# Substitutions in a minibinder against a Staphylococcus auricularis VOC family protein

The surface covered on the target, a VOC family protein from Staphylococcus auricularis, took in several beta strands, one face of a helix and a long looping segment with a short helical turn. It mixed aromatic and aliphatic side chains with polar groups and exposed backbone. An 84-residue minibinder met this surface with its N-terminal loop and its first and third helices.

Target sequence: MESIQYFNFQKSLAALNFYEKYLGATNIKRIGGDSDMFKYLPEAYQVDEDFTFHASFEIMGQTFFCSDTMKNKRIDNSGANVTFTFDYENETERKKAIDFFNEAVEGGCEAAIPLAPTAWSKLYGLFNDPFGVTWMINAN

Starting binder sequence: QKYGLPKKDMKKLMKLVKKEIKWFFKQLKKARAKGLSARSIVYGVDIPADEKATEEENQQELYESAFLLFQRLITQFYLWLRKQ

Here is the predicted structure of the unmutated complex.
Amino acid sequence: MESIQYFNFQKSLAALNFYEKYLGATNIKRIGGDSDMFKYLPEAYQVDEDFTFHASFEIMGQTFFCSDTMKNKRIDNSGANVTFTFDYENETERKKAIDFFNEAVEGGCEAAIPLAPTAWSKLYGLFNDPFGVTWMINAN
Amino acid sequence: QKYGLPKKDMKKLMKLVKKEIKWFFKQLKKARAKGLSARSIVYGVDIPADEKATEEENQQELYESAFLLFQRLITQFYLWLRKQ
């Protein structure tokens, strides 16, 4: 059994573009309103071309899913947290995590806790993205 | 299409979607004959239809039920691709 984080966004296409540019998102696969799939859906299920029905993407080797909200439902992701953990002695993963954090902050994420050693972790930090999601590094 | 699937994978997914649509509407007809909501198909348990729902509310429920089923199908397809 595995767990995969599934986000809802007001506009997943905006989130995917940001994650690709600043959080190193790869293998992005989107089914949206511009897809041929809508030929086979009922007429009542018509959506705008920029609507995201489902997408998958990878960040730091982990798979994520997302889709747009179905109506005028407001999405509040302020409680959504993603933590990447690894052995601090793994130099390759440590470098990847540092680069990930720095690139996110340079792209406009807020470093609510700057990446640094703490009393309980050899490398710890978190940042908030423009879509309300919190991303955390915790290496020991 | 930005971030679209490769044509080969999209063709395979569309074949599965077409099959799912036929199955869904067959099940919807059966559920309605029993006074059950479209959500019964999604969750696999009998959920009575809301007799006081407006036509608009019923249409929204149908839309959401179809969306959840197709989201589930697409998710299973991505998990299958990931193992290839």

All structures and outcomes here were predicted by computation, and none was checked by experiment. Each variant was made by substitution in the incumbent, the best binder up to that point, and was then compared with it.

## 1. Position 67

With phenylalanine 67 changed to arginine, the binder was predicted to hold the target more tightly. On the third helix, the phenylalanine had rested against the target's Phe51, Phe53 and Met70. Arginine kept both aromatic neighbors and lost the methionine. Its long stem may have supplied enough packing while its charged tip tolerated solvent, though the contacts did not clearly explain the gain. This variant became the incumbent.

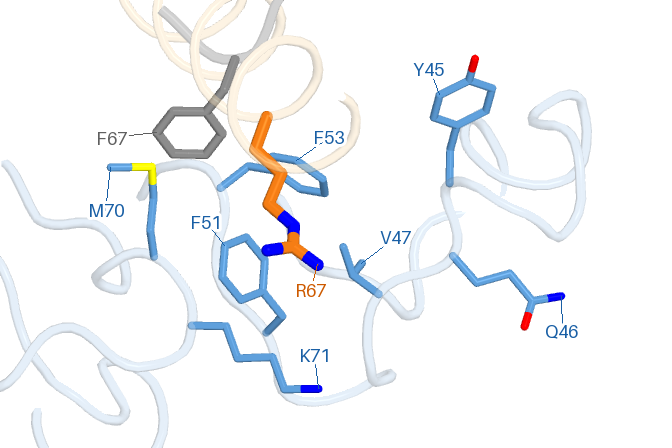
Phenylalanine 67 to arginine, with the old side chain in gray, the new one in orange and target residues, including Phe51, Phe53 and Met70, in blue. Throughout, dashed lines are the polar contacts of just the one model drawn; only those that persist from model to model count as bonds in the text.

## 2. Positions 17, 21 and 64

For this binder, combining valine 17 to glutamate, isoleucine 21 to asparagine and glutamate 64 to lysine hindered predicted binding. On the first helix, Glu17 stayed against target Met37 and added a hydrogen bond to target Tyr40, but Asn21 only grazed target Leu41, where isoleucine had packed. On the third helix, Lys64 lost touch with target Met70. Placing polar groups against a greasy loop was plausibly costly, although no single substitution could be blamed.

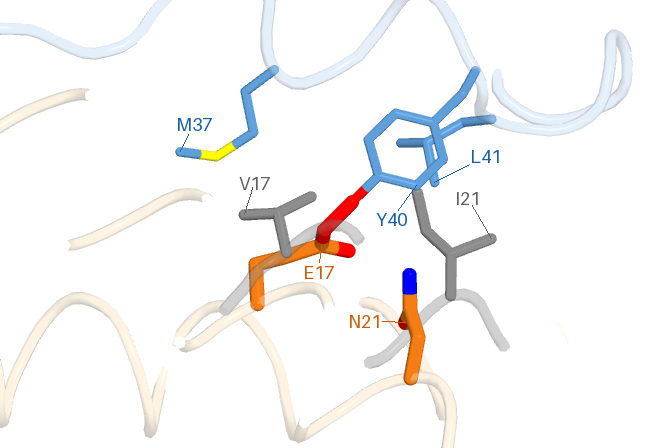
Valine 17 to glutamate and isoleucine 21 to asparagine, beside target Met37, Tyr40 and Leu41.

## 3. Position 3

The thing to know about tyrosine 3 to valine is that it greatly weakened the modelled interaction. From the binder's N-terminal loop, tyrosine had nestled among the target's Leu13, Leu16, Glu20, Ile28 and Arg30 and formed hydrogen bonds with its Asn17 and Glu20. Valine retained only the main-chain hydrogen bond to target Arg30. It had no hydroxyl and was apparently too short to fill the site.

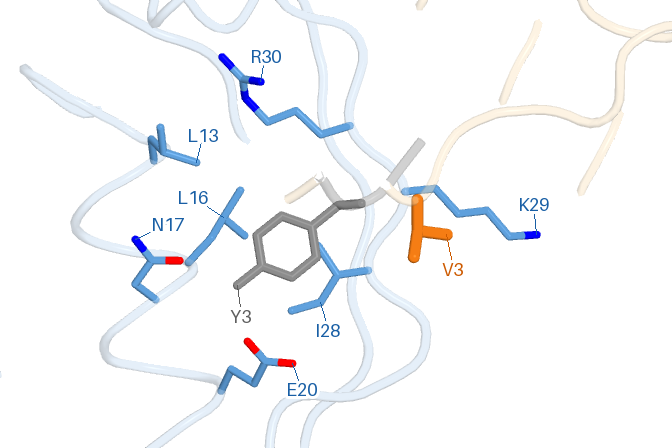
Tyrosine 3 to valine, among target Leu13, Leu16, Asn17, Glu20 and Arg30.

## 4. Positions 2, 24 and 63

With lysine 2 to alanine, phenylalanine 24 to methionine and tyrosine 63 to glutamate in place, predicted binding was far weaker than for the incumbent. Previously, binder Lys2 had hydrogen-bonded to target Asn17, binder Phe24 had touched target Tyr45, and binder Tyr63 had engaged target Ala44 and Tyr45. The variant could not be placed reliably on the target, so its contacts and the source of the damage remained unknown.

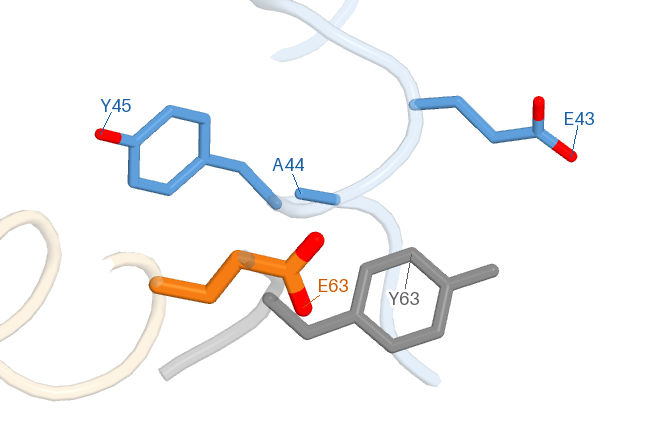
Tyrosine 63 to glutamate, near target Glu43, Ala44 and Tyr45.

## 5. Positions 3, 18 and 82

When tyrosine 3 to leucine, lysine 18 to alanine and arginine 82 to methionine were together set against the incumbent, the predicted advantage went heavily to the incumbent. The substitutions removed the tyrosine's ring and hydroxyl, a lysine lying on target Tyr40, and an arginine that formed a salt bridge with target Glu2. No trustworthy bound arrangement emerged. Variant 3 made the loss of binder Tyr3 a likely contributor, but its share was not isolated.

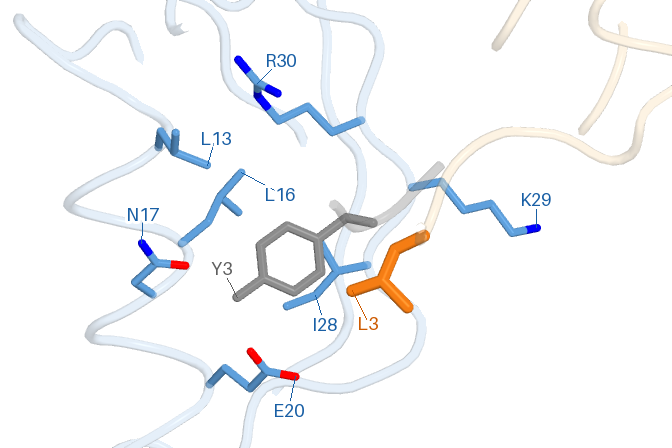
Tyrosine 3 to leucine, with target Leu13, Leu16, Asn17, Glu20 and Ile28.

## 6. Position 18

As for lysine 18 to arginine, the variant was predicted to bind much like the incumbent. Lysine, on the first helix, had leaned on target Tyr40, whereas arginine scarcely reached it. The positive charge was conserved, and this particular contact seemed to matter little. Lysine stayed.

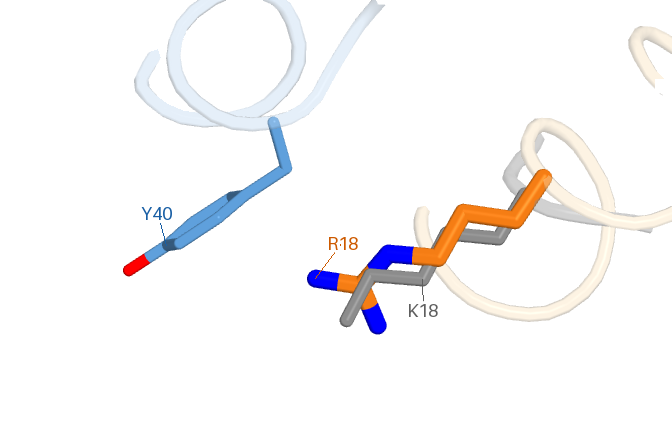
Lysine 18 to arginine, next to target Tyr40.

## 7. Position 5

For this binder, leucine 5 to arginine hindered computed binding. Like leucine, arginine reached from the N-terminal loop to the target's Lys29 and Ile31, and it added a hydrogen bond to target Ser56. However, the binder's Met10 and Leu13 both came away from target Met37. The new bond perhaps could not repay that lost packing or the cost of partly burying a charge.

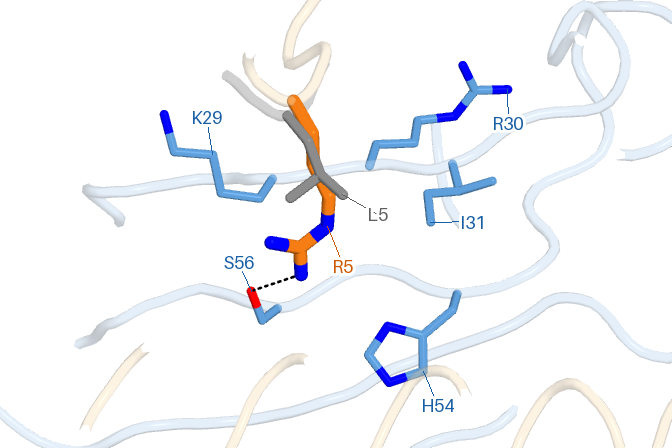
Leucine 5 to arginine, beside target Lys29, Ile31 and Ser56.

## 8. Position 74

The main point about isoleucine 74 to glutamate is that it weakened the predicted interaction. Isoleucine had projected from the third helix onto the target's strand residues Ile31, Phe53 and His54. Glutamate touched target Tyr6 instead, the binder shifted, and binder Thr75 lost its hydrogen bond to target His54. A carboxylate is costly to strip of water, which probably made it a poor match for this largely nonpolar patch.

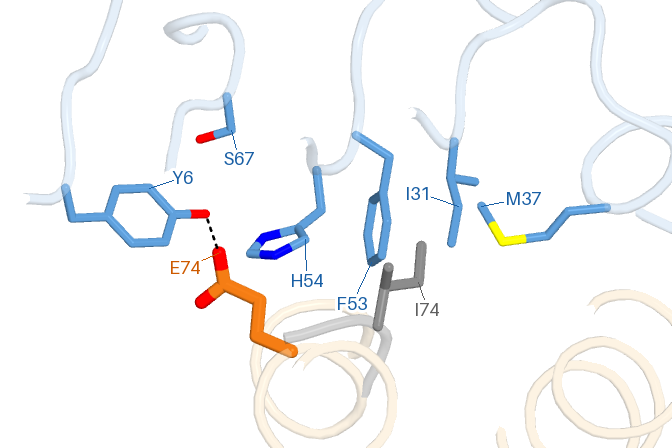
Isoleucine 74 to glutamate, with target Tyr6, Ile31, Phe53 and His54.

## 9. Position 60

With glutamine 60 to glutamate in place, expected binding was about the same as for the incumbent. Glutamine, on the third helix, had only brushed target Lys71, while glutamate formed a salt bridge with it. Surface ion pairs often yield little because water already stabilizes both charges, and that may have applied here. The substitution was not kept.

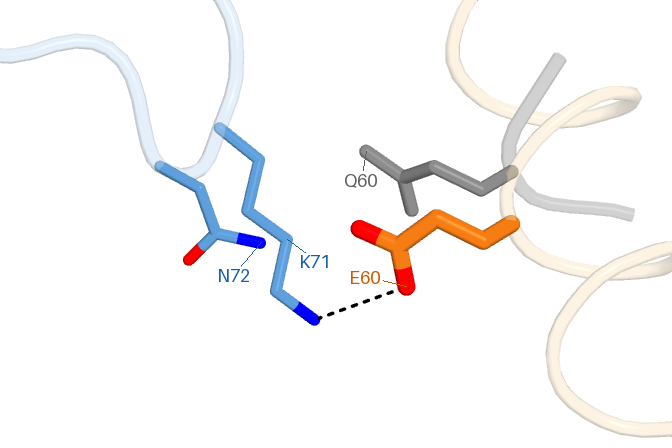
Glutamine 60 to glutamate, near target Lys71 and Asn72.

## 10. Position 63

Between tyrosine 63 to phenylalanine and the incumbent, the predicted advantage lay with the incumbent. This third-helix tyrosine had contacted the target's Ala44 and Tyr45 and hydrogen-bonded to the alanine's backbone. Phenylalanine, lacking the hydroxyl, kept only the contact with target Tyr45. The result suggested that a polar tip was useful here.

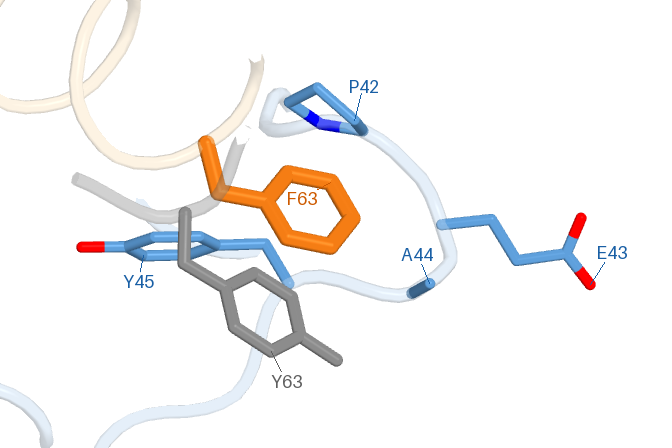
Tyrosine 63 to phenylalanine, beside target Ala44 and Tyr45.

## 11. Position 63

With tyrosine 63 changed to lysine, the binder was predicted to hold the target far more tightly. Lysine touched only target Ala44, while at a distance binder Lys2 gained contacts with the target's Leu13 and Asp34. The local contacts did not explain so large a gain. A flexible positive side chain may have suited the acidic target, a reading compatible with the poorer results for phenylalanine and the glutamate-containing variant. This variant became the incumbent.

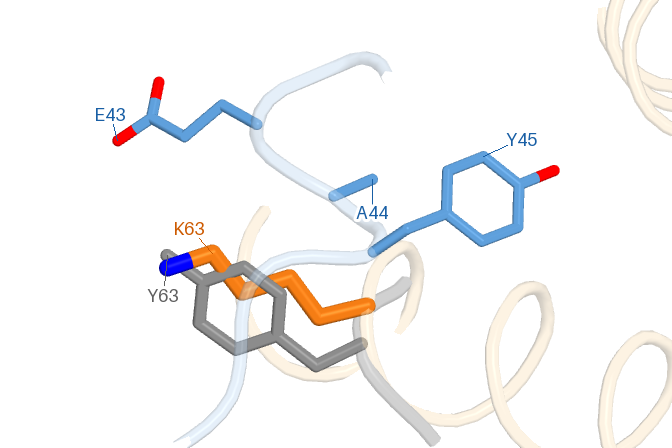
Tyrosine 63 to lysine, near target Glu43, Ala44 and Tyr45.

## 12. Position 3

For this binder, tyrosine 3 to glutamine hindered modelled binding. Glutamine preserved the main-chain pairing with target Arg30 but reproduced neither the ring's packing nor the hydrogen bonds to target Asn17 and Glu20. Taken with the valine result, this implied that the site favored tyrosine's combination of a broad ring and a well-placed hydroxyl.

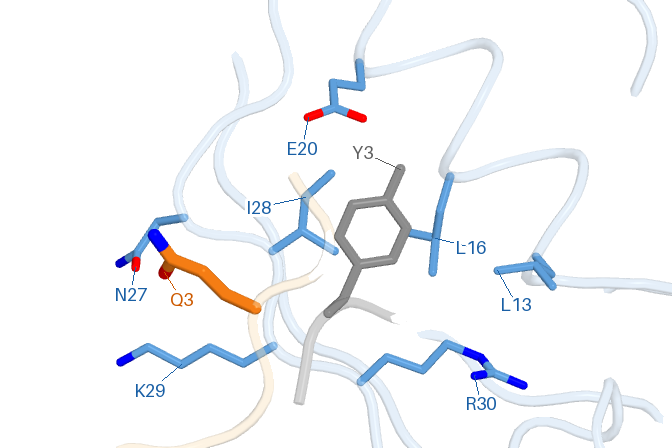
Tyrosine 3 to glutamine, among target Leu13, Leu16, Glu20, Ile28 and Arg30.

## 13. Position 78

The thing to know about tyrosine 78 to leucine is that it sharply weakened the predicted interaction. From the third helix, tyrosine had spread across the target's Lys29, Ile31, His54, Ala55 and Ser56, with a hydrogen bond to the lysine's backbone. Leucine reached only target His54. Either the ring or its hydroxyl could have accounted for the loss, since both went at once.

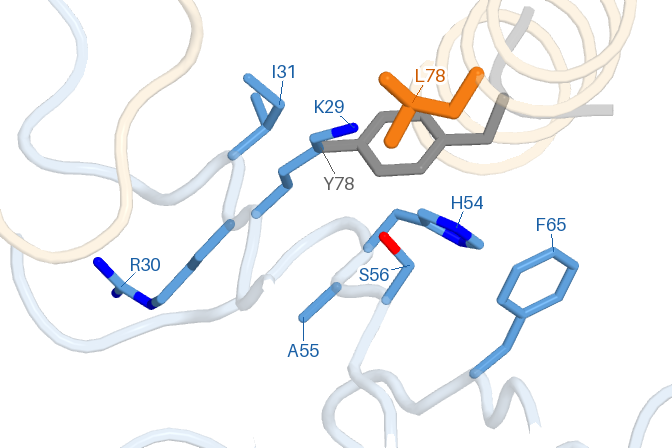
Tyrosine 78 to leucine, with target Lys29, Ile31, His54, Ala55 and Ser56.

## 14. Position 78

With tyrosine 78 to phenylalanine in place, computed binding roughly matched that of the incumbent. Phenylalanine gave up the hydrogen bond to the backbone of target Lys29 but covered the same strand residues as tyrosine. Set beside leucine, it pointed to the flat aromatic ring as the important feature and the hydroxyl as dispensable. The incumbent kept its tyrosine.

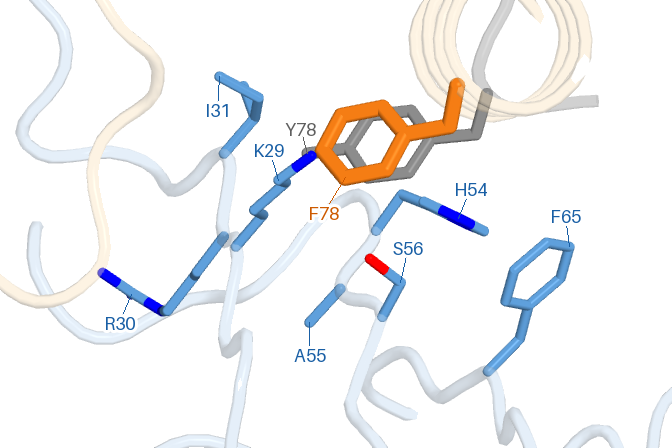
Tyrosine 78 to phenylalanine, with target Lys29, Ile31, His54, Ala55 and Ser56.

## 15. Position 66

Comparing alanine 66 to leucine with the incumbent gave the predicted advantage to the incumbent. Both side chains reached from the third helix to target Tyr45, so the extra bulk found no new partner. The binder's Gln59 and Leu62 also came to touch that tyrosine, while binder Lys2 lost the target's Leu13 and Asp34. Leucine may have crowded a close approach, but the contacts left the cause uncertain.

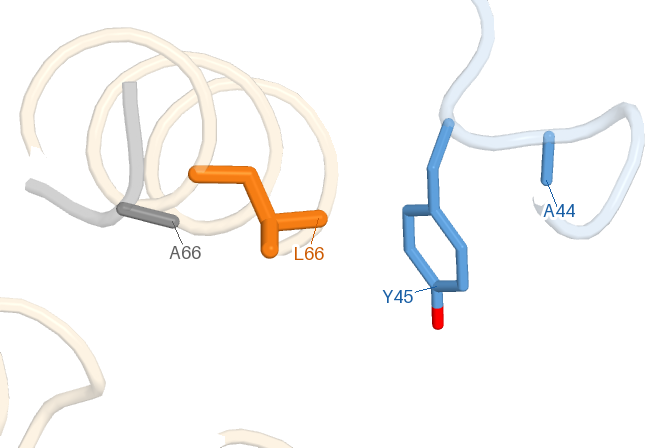
Alanine 66 to leucine, beside target Ala44 and Tyr45.

## 16. Position 67

As for arginine 67 to valine, the variant was predicted to bind more tightly. In the incumbent, arginine had hydrogen-bonded to the backbone of target Ala44 and Gln46. Valine surrendered those bonds and settled against the target's Phe51, Phe53 and Met70, while binder Lys63 took over the bond to target Gln46. The original phenylalanine had touched the same hydrophobic group, so valine's compact size may have fitted better, although the two were tried in different backgrounds. This variant became the incumbent.

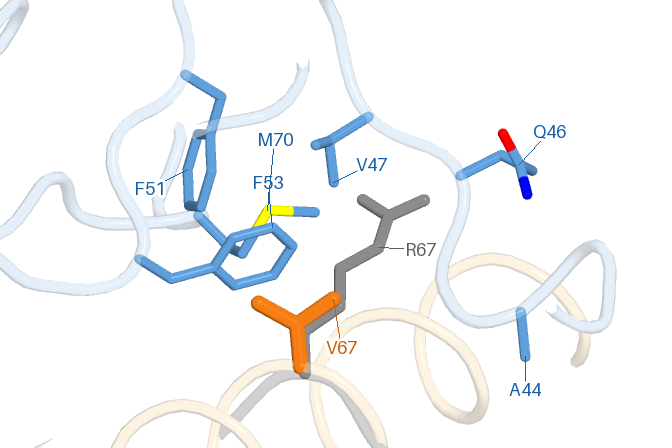
Arginine 67 to valine, with target Ala44, Gln46, Phe51, Phe53 and Met70.

## 17. Position 25

For this binder, phenylalanine 25 to alanine was neutral for predicted binding. The first-helix ring had lain against target Pro42 and Tyr45, whereas alanine made no lasting contact. The binder's Phe24 and Leu62 picked up target Tyr45, which may have compensated. The substitution was not carried forward.

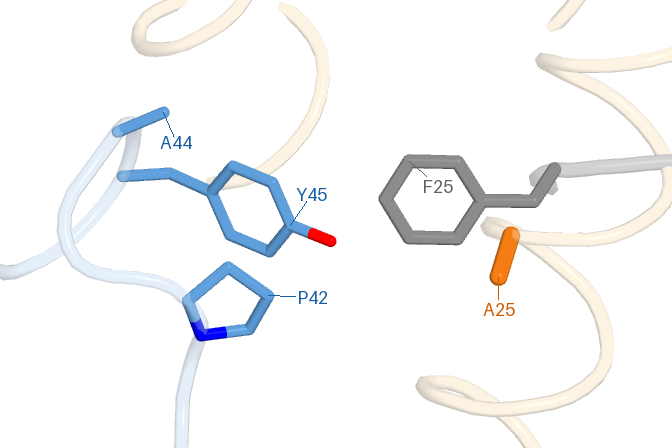
Phenylalanine 25 to alanine, near target Pro42 and Tyr45.

## 18. Positions 14, 62 and 70

The main point about methionine 14 to glutamate, leucine 62 to alanine and phenylalanine 70 to leucine is that together they strengthened the modelled interaction. On the first helix, Glu14 kept methionine's contact with target Met37 and added a salt bridge to target Lys39 and a hydrogen bond to target Tyr40. On the third helix, Ala62 touched target Tyr45 where leucine had touched target Ala44. Binder Leu70 retained the target's Phe38, Leu41 and Phe53 but released its Tyr45. The new polar bonds, the smaller side chains or both could have helped, and all three substitutions passed into the new incumbent.

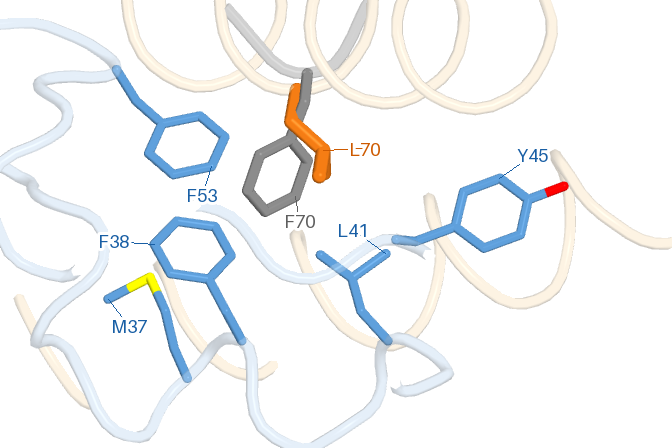
Phenylalanine 70 to leucine, among target Phe38, Leu41, Tyr45 and Phe53.

## 19. Position 25

With phenylalanine 25 to leucine in place, predicted binding was about the same as for the incumbent. Leucine met the target's Pro42 and Tyr45, as the ring had. Since alanine had also tied, the position appeared tolerant of side-chain size. Phenylalanine remained.

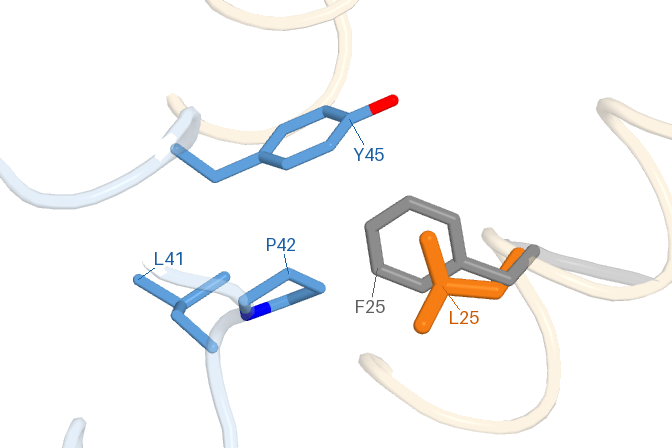
Phenylalanine 25 to leucine, near target Leu41, Pro42 and Tyr45.

## The highest-ranked design

Variant 18 ranked best overall, with a confidently modelled interface and predicted binding far stronger than the starting binder's. It differed from the start by methionine 14 to glutamate, leucine 62 to alanine, tyrosine 63 to lysine, phenylalanine 67 to valine and phenylalanine 70 to leucine.

Final binder sequence: QKYGLPKKDMKKLEKLVKKEIKWFFKQLKKARAKGLSARSIVYGVDIPADEKATEEENQQEAKESAVLLLQRLITQFYLWLRKQ

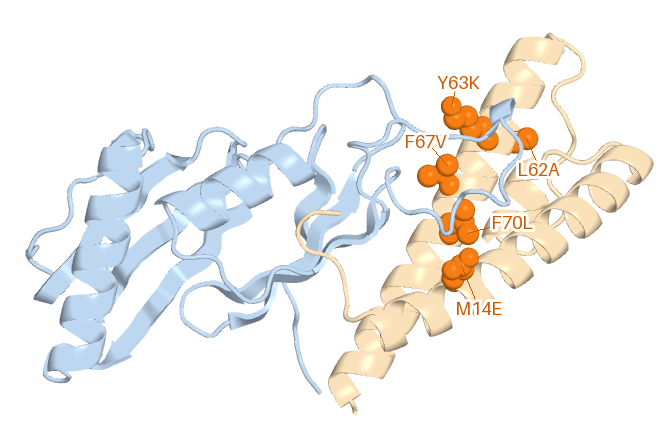
The whole final complex, with the target in pale blue, the binder in pale orange and the side chains that differ from the start as orange spheres.

## What the predictions favored

The predictions favored a binder with two aromatic anchors: tyrosine at position 3, between the target's helix and strand, and tyrosine or phenylalanine at position 78, across the target's strands. Hydrophobic binder residues supported them, with Leu5 and Ile74 on target Ile31 and a compact Val67 against the target's Phe51, Phe53 and Met70.

Along the target's looping segment, lysine was strongly favored at binder position 63, and alanine was preferred to leucine at 66. The binder's Glu14, Ala62 and Leu70 were favored as a set, while its positions 18, 25 and 60 tolerated the single substitutions tried.

The predictions argued against removing either anchor ring, placing arginine at binder position 5 or glutamate at 74, and leaving a purely nonpolar ring at 63. Polar residues at binder positions 17 and 21 were also suspect, though tried only in combination. An added hydrogen bond or salt bridge did not guarantee better predicted binding, and it seemed a poor trade when hydrophobic packing was lost.